The starting design was a 73-residue minibinder, modelled against a bacterial enoyl-CoA hydratase.

Target: MVRKLWNLQKPTIAAVNGAAYGLGCGLALSCDIRIASEAARFSEAFVRNGLIPADGSAWQLPRLIGLSNTLLLQYTGDAVDGQEAFRMGLCSKVVPHASLMETTMALATRLAKGPTFAMSLIKMLVHKAQQQDLAEHLTQAARAQQLARQTADHKEGVRAFLEKRPPRFTGR

Starting design: RRTRLLSNVIVIFIADDDREAAKKMLELFREYAKENDSNIIAIVVDSRDPEELEAYLDRFLSRIAEDDERRRR

In silico complex, binder last:
Amino acid sequence: MVRKLWNLQKPTIAAVNGAAYGLGCGLALSCDIRIASEAARFSEAFVRNGLIPADGSAWQLPRLIGLSNTLLLQYTGDAVDGQEAFRMGLCSKVVPHASLMETTMALATRLAKGPTFAMSLIKMLVHKAQQQDLAEHLTQAARAQQLARQTADHKEGVRAFLEKRPPRFTGR
Amino acid sequence: RRTRLLSNVIVIFIADDDREAAKKMLELFREYAKENDSNIIAIVVDSRDPEELEAYLDRFLSRIAEDDERRRR
């Protein structure tokens, strides 16, 4: 589950309405972007049952919130609310509870109308960069840019810019 | 009308213990899809039932992967 979601070559948004404990927290971490309600609660509750986080969060969390915050959450199983999750870098936005759906769907709509082929290349580059030196990354980025330049979306982006209008992307 | 494979955005609403909130979220998603003519796939999951959640997500992600594979051929 986690690996399939992490590697999906489409943008993924986790909208966390309330409790995201254990597997729910792992699911949220496997998405690209997290938006939290102020009513959200995130917990690495595994330790409360004498278990360890086998869901990949021991790999993911230090990259998001740093080592000290990761161990604090994983040793205690204590929940953090949406505001604290936002402060520590666990989520990209925290919004009033009633605004969660609207905020999430507005972002999703904006991304869906974007150059989604180029976005899939961006996701690949960001993921691989975590395990590459800069020179390797730049070589791969140059190859990805060559592919992006050949798309209809690139041509539309340039045309729309010159014509001072919003671009109409198709993901091709 | 739209290319689903390359333009799909996946939204996962992690709803805690509220069947009515999940139903409301799905209804609002349908309205957004109609108004915005967008390729968004949204699902609502209940994080309190981990076995059902894991099974549902595995089937969902496998179907997305199969659809992507067919479109590449």

All structures and binding outcomes here were computed predictions, not measurements.

The binder's first strand paired with a target strand, I10, I12 and I14 forming backbone hydrogen bonds along target P11 to N17. On one side, binder helix 1 covered target M101 and M105. On the other, helix 2 lay against target M1, L5, L23 and L27, with salt bridges to target K4 and K10. This design was the first reference, and each improvement became the next.

## Mutant 1

Against the reference, L5R+L57Y sharply lowered predicted affinity. Binder L5 had no steady contact, whereas L57 had rested on target M1 and L27. Tyrosine may have been too bulky there, but no reliable pose emerged to show this.

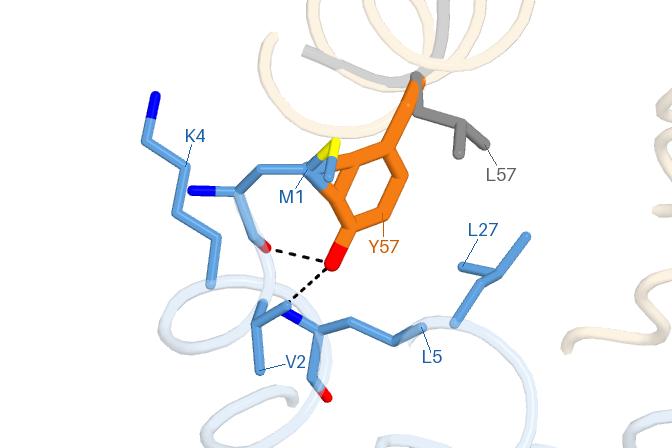
L57Y near target M1 and L27, with the old side chain gray, the new one orange and target residues blue. Here and below, any dashes link polar atoms that lie close in one sampled model; the text goes by what most predictions agree on, which may be fewer bonds.

## Mutant 2

L28R+Y32V gave a predicted affinity gain and became the reference. In helix 1, R28 still lay on target M101, as arginine's long hydrocarbon stem allows, while V32 only grazed target M105. Binder D17 gained a hydrogen bond to target N17. That may have helped, since the thinner local packing did not explain the gain.

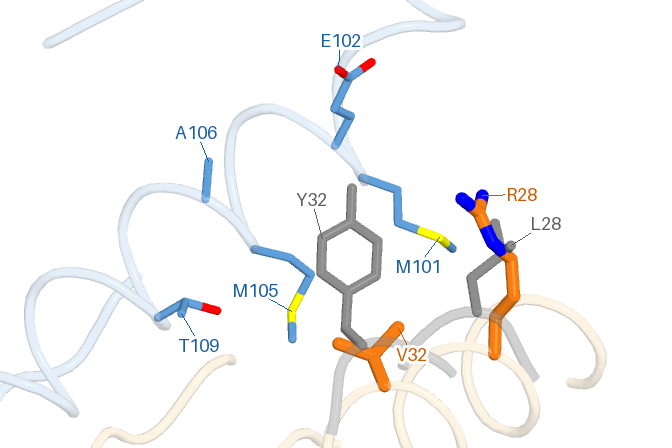
Y32V and L28R near target M101 and M105.

## Mutant 3

L53A+E54R+L57V+A65D made the binder tighter in the prediction and was carried forward. In helix 2, A53 let go of target L23 and L27, but R54 settled onto target M1 and L23, and V57 kept leucine's partners. D65 made no steady contact. Binder V45 reached target L27, and binder D58 hydrogen-bonded to the backbone of target M1, suggesting that smaller side chains let their neighbours approach.

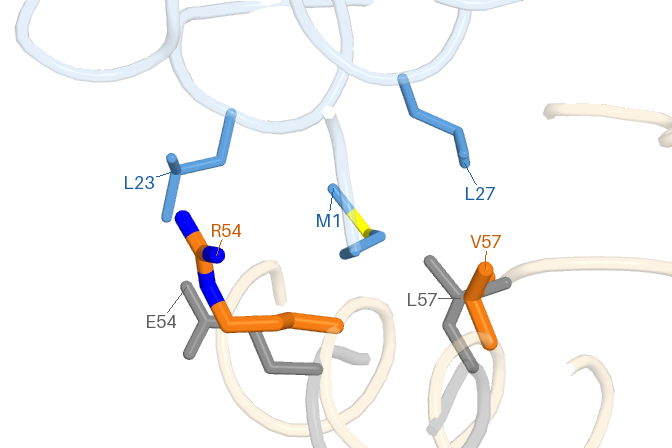
L57V and E54R near target M1, L23 and L27.

## Mutant 4

With the reference as baseline, L5Y+I10M+R54K lowered predicted affinity. Strand residue M10 kept its backbone bonds but traded target K10 and T12 for target L8. Binder Y5 only brushed the target, and K54 kept arginine's partners. Binder I12 and V45 both lost target L27, a plausible source of the decline.

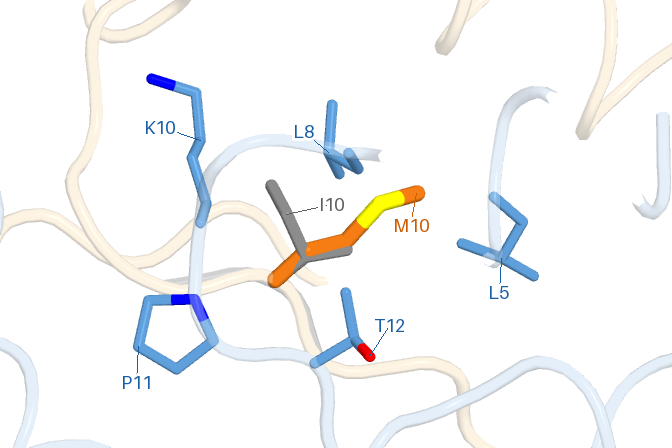
I10M near target L8, K10 and T12.

## Mutant 5

T3V+I12V+D17E+V45E brought a large loss of predicted affinity, leaving no dependable pose. Binder T3 had been free of steady contacts, D17 had bonded to target N17, and I12 and V45 had both touched target L27. Placing the charge of E45 against leucine was a likely cost, though it was not tested alone.

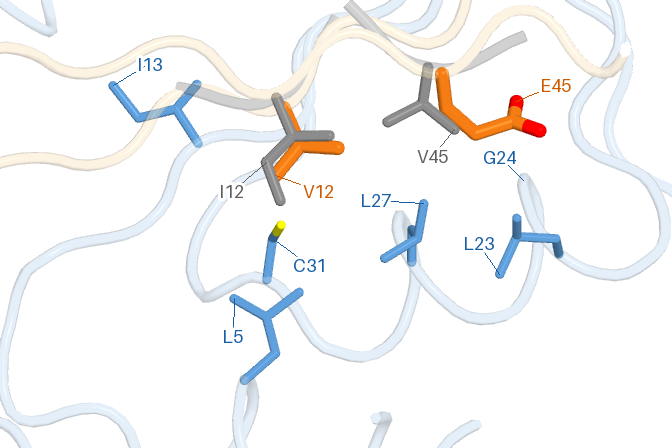
I12V and V45E near target L5 and L27.

## Mutant 6

V11A+M25P+R28L+L61E was predicted to make a far looser binder, which could not be placed with confidence. Binder V11 and R28 had made only light contact, but M25 had covered target M101, and L61 had covered target K4 and L5. Proline probably disrupted helix 1, and glutamate may have spoiled the nonpolar packing of helix 2.

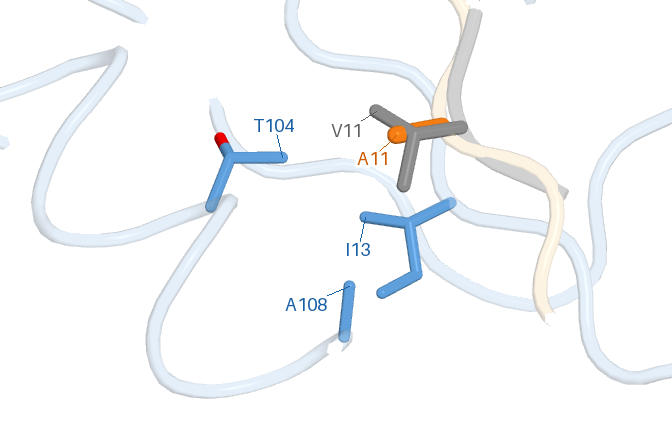
V11A near target I13, T104 and A108.

## Mutant 7

Relative to the reference, L5R+I14H greatly reduced computed affinity, and the pose became uncertain. Strand residue I14 had nestled among target V16, L27 and A28, where a polar ring would probably fit poorly. However, the loop replacement L5R also appeared in mutant 1 and could have contributed to both losses.

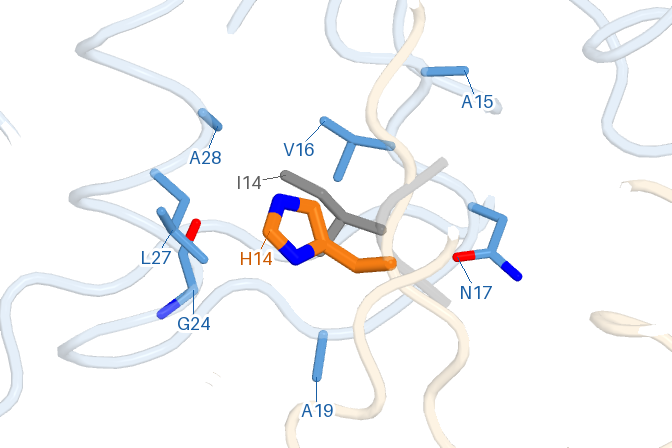
I14H near target V16, L27 and A28.

## Mutant 8

V11R+I12G+A15G+N36S produced a steep predicted affinity loss, with no trustworthy pose. Binder V11, A15 and N36 had only skimmed the target, whereas I12 had paired with its strand and touched target L5 and L27. The flexible glycines may have undermined the binder's strand, while R11 brought charge to a largely nonpolar patch.

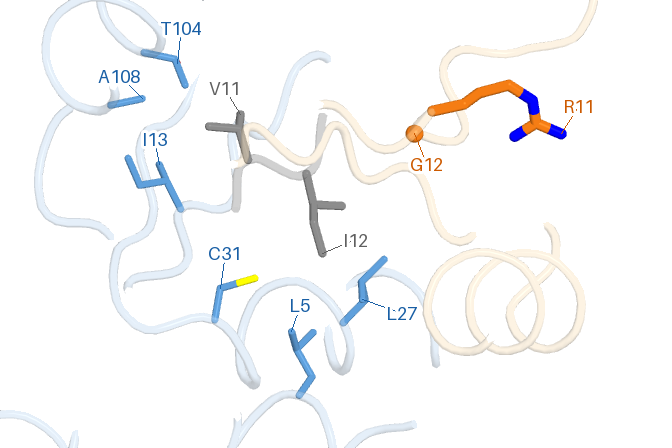
I12G and V11R, laid onto the earlier design's pose, near target L5, I13 and L27.

## Mutant 9

V11A+A15I+F29A made the binder tighter in the model and became the reference. Strand residue I15 packed against target N17, which alanine had scarcely reached, and A11 stayed in light contact. In helix 1, A29 met target M101 as well as M105, and N36 met target T109. Removing the ring perhaps let this helix sit closer, although binder I12 lost target L27 and binder R54 lost target L23.

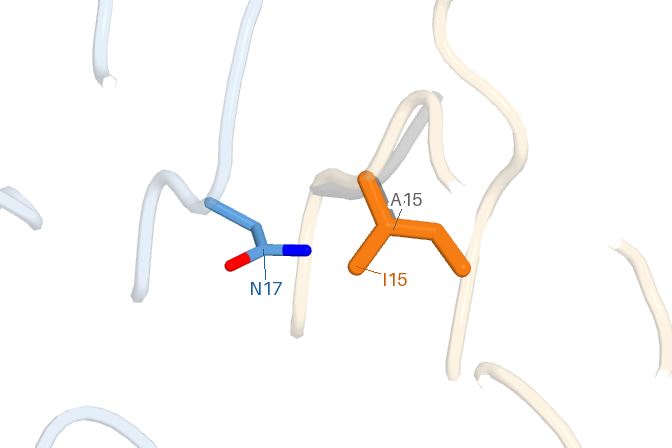
A15I beside target N17.

## Mutant 10

Compared with the reference, D16P+D17T+I64M lowered expected affinity. At the strand's end, P16 touched target G18 and A19 but lost aspartate's hydrogen bond to the latter's backbone, and T17 lost the bond to target N17. Binder M64 still lay on target K10, so the missing polar contacts seemed the likelier cause.

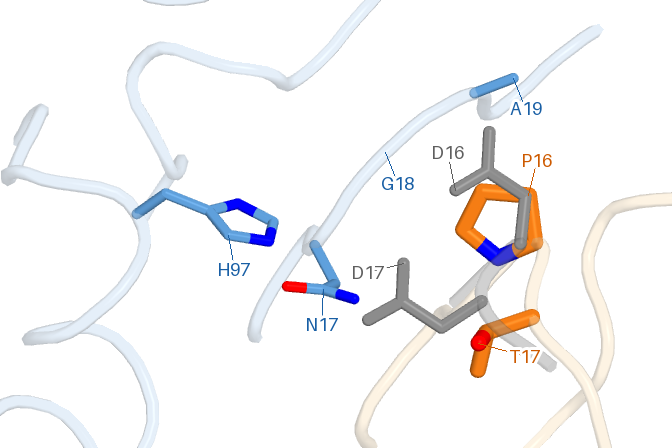
D16P and D17T near target N17, G18 and A19.

## Mutant 11

A11S+A29S+V45I led to a large predicted affinity loss and no settled pose. Both binder alanines had faced the target helix bearing M105, and V45 had touched target L27. Hydroxyls may have been costly in nonpolar surroundings, or isoleucine may have crowded a snug site.

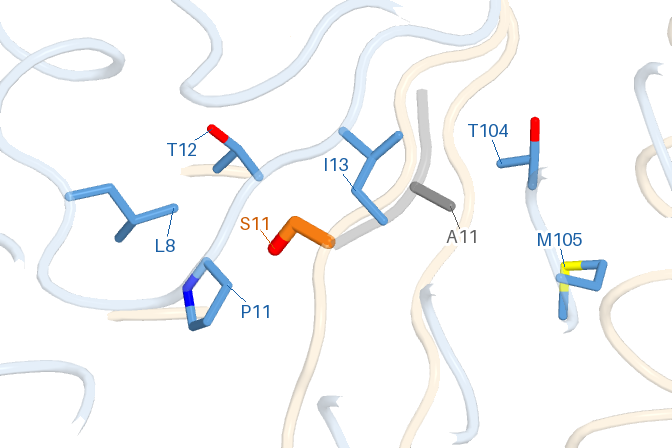
A11S near target I13, T104 and M105.

## Mutant 12

S7H+D17S+N36W+D58M was predicted to make a looser binder. Packing actually grew: binder H7 reached target T116 and F117, W36 added target K113, and M58 settled on target M1. Yet binder S17 lost the hydrogen bond to target N17. As in mutant 10, that bond may have mattered more than added surface.

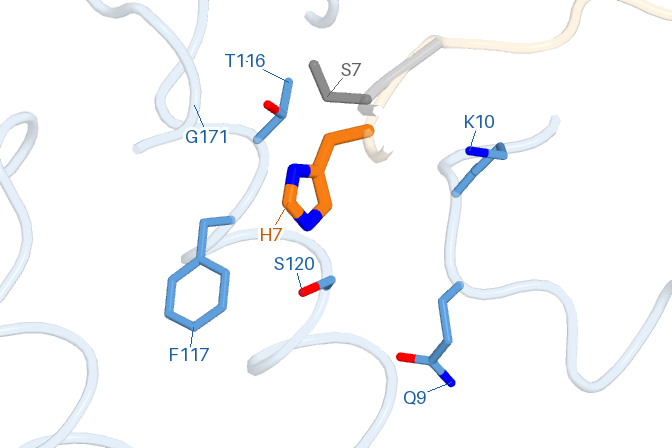
S7H near target T116 and F117.

## Mutant 13

Against the reference, I10Y+D16Q+R28Y+S47I cut predicted affinity severely, and no convincing pose remained. Binder D16 and S47 had both hydrogen-bonded to the backbone of target A19, which an isoleucine side chain cannot do. The tyrosines may also have crowded target K10, T12 or M101, but these effects could not be separated.

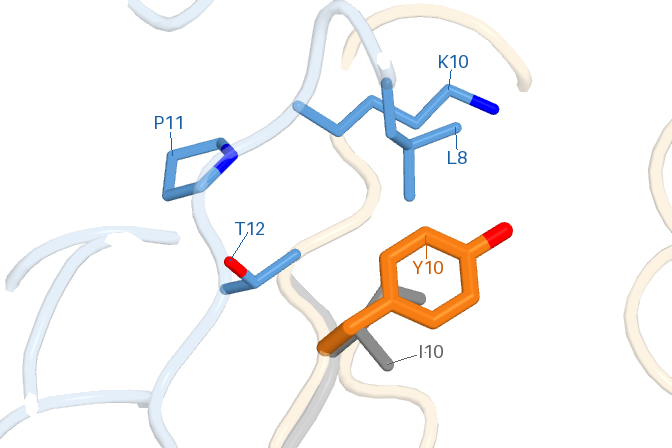
I10Y near target K10, P11 and T12.

## Mutant 14

N8T+L61Q caused a large drop in predicted affinity. Loop residue T8 touched target K10 without asparagine's hydrogen bond. In helix 2, Q61 gave up leucine's packing on target K4 and L5, and V57 lost target L27. A salt bridge from binder D58 to target K4 apparently could not compensate.

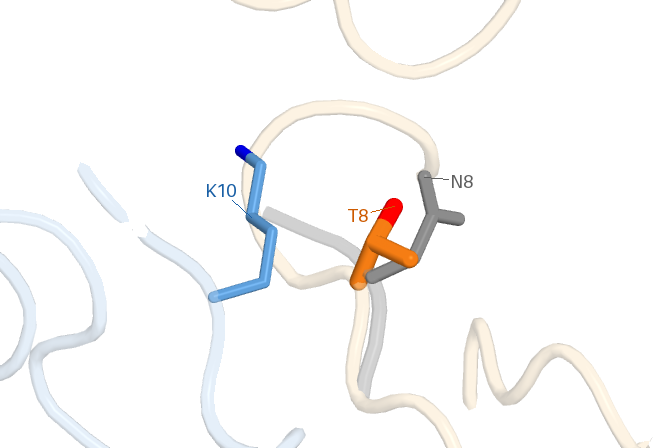
N8T beside target K10.

## Mutant 15

S7A+I12V yielded a tighter binder in the prediction and was kept. The backbone of binder A7 hydrogen-bonded to target K10, and binder N8 gained a bond to target T116. V12 left isoleucine's backbone pairing and its contact with target L5, facing target T104 instead. The gain may therefore have reflected a repositioned strand and loop.

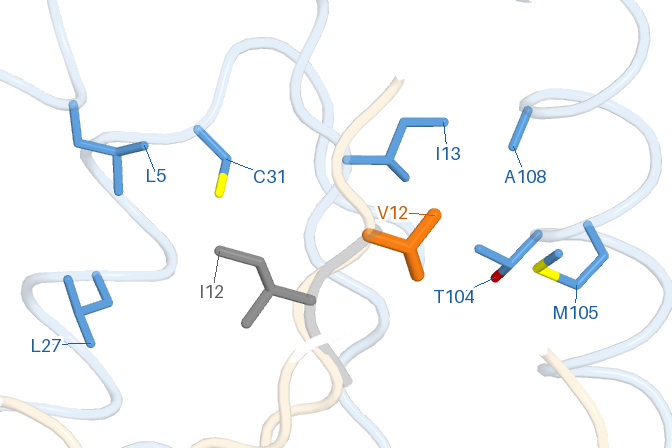
I12V near target L5, I13 and T104.

## What the predictions favored

Mutant 15 was the best design overall, with far higher predicted affinity than the start and a confidently modelled interface. It carried S7A+V11A+I12V+A15I+L28R+F29A+Y32V+L53A+E54R+L57V+A65D.

Final design: RRTRLLANVIAVFIIDDDREAAKKMLERAREVAKENDSNIIAIVVDSRDPEEARAYVDRFLSRIDEDDERRRR

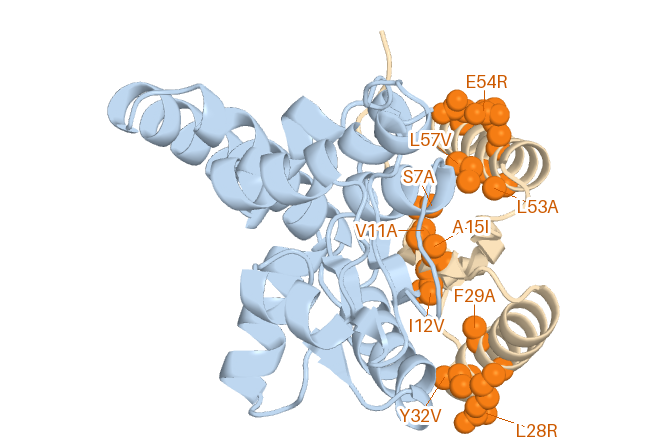
The final complex, with the target pale blue, the binder pale orange and side chains that differ from the start as orange spheres.

The predictions favored a nonpolar binder strand paired along target P11 to G18. In the final model its register had shifted by one residue, so A11, F13 and I15 supplied the backbone bonds. Binder F13 faced target L5 and C31, and I15 faced target A20, G24 and A28, while binder I10, V12 and I14 faced the target helix spanning M101 to A112.

Around the strand, the favored design had compact nonpolar side chains: A29 and V32 on target M105, and V45 and V57 on target L27. Larger ones remained at M25, on target M101, and L61, on target K4 and L8. The edges favored hydrogen bonding from binder N8, D16, D17 and S47, and acidic D65 and D68 opposite target K4 and K10.

Although replacements were always tested in groups, the predictions argued against glycine in the strand, proline in helix 1, polar or bulky groups at snug nonpolar sites, and trading edge hydrogen bonds for extra packing.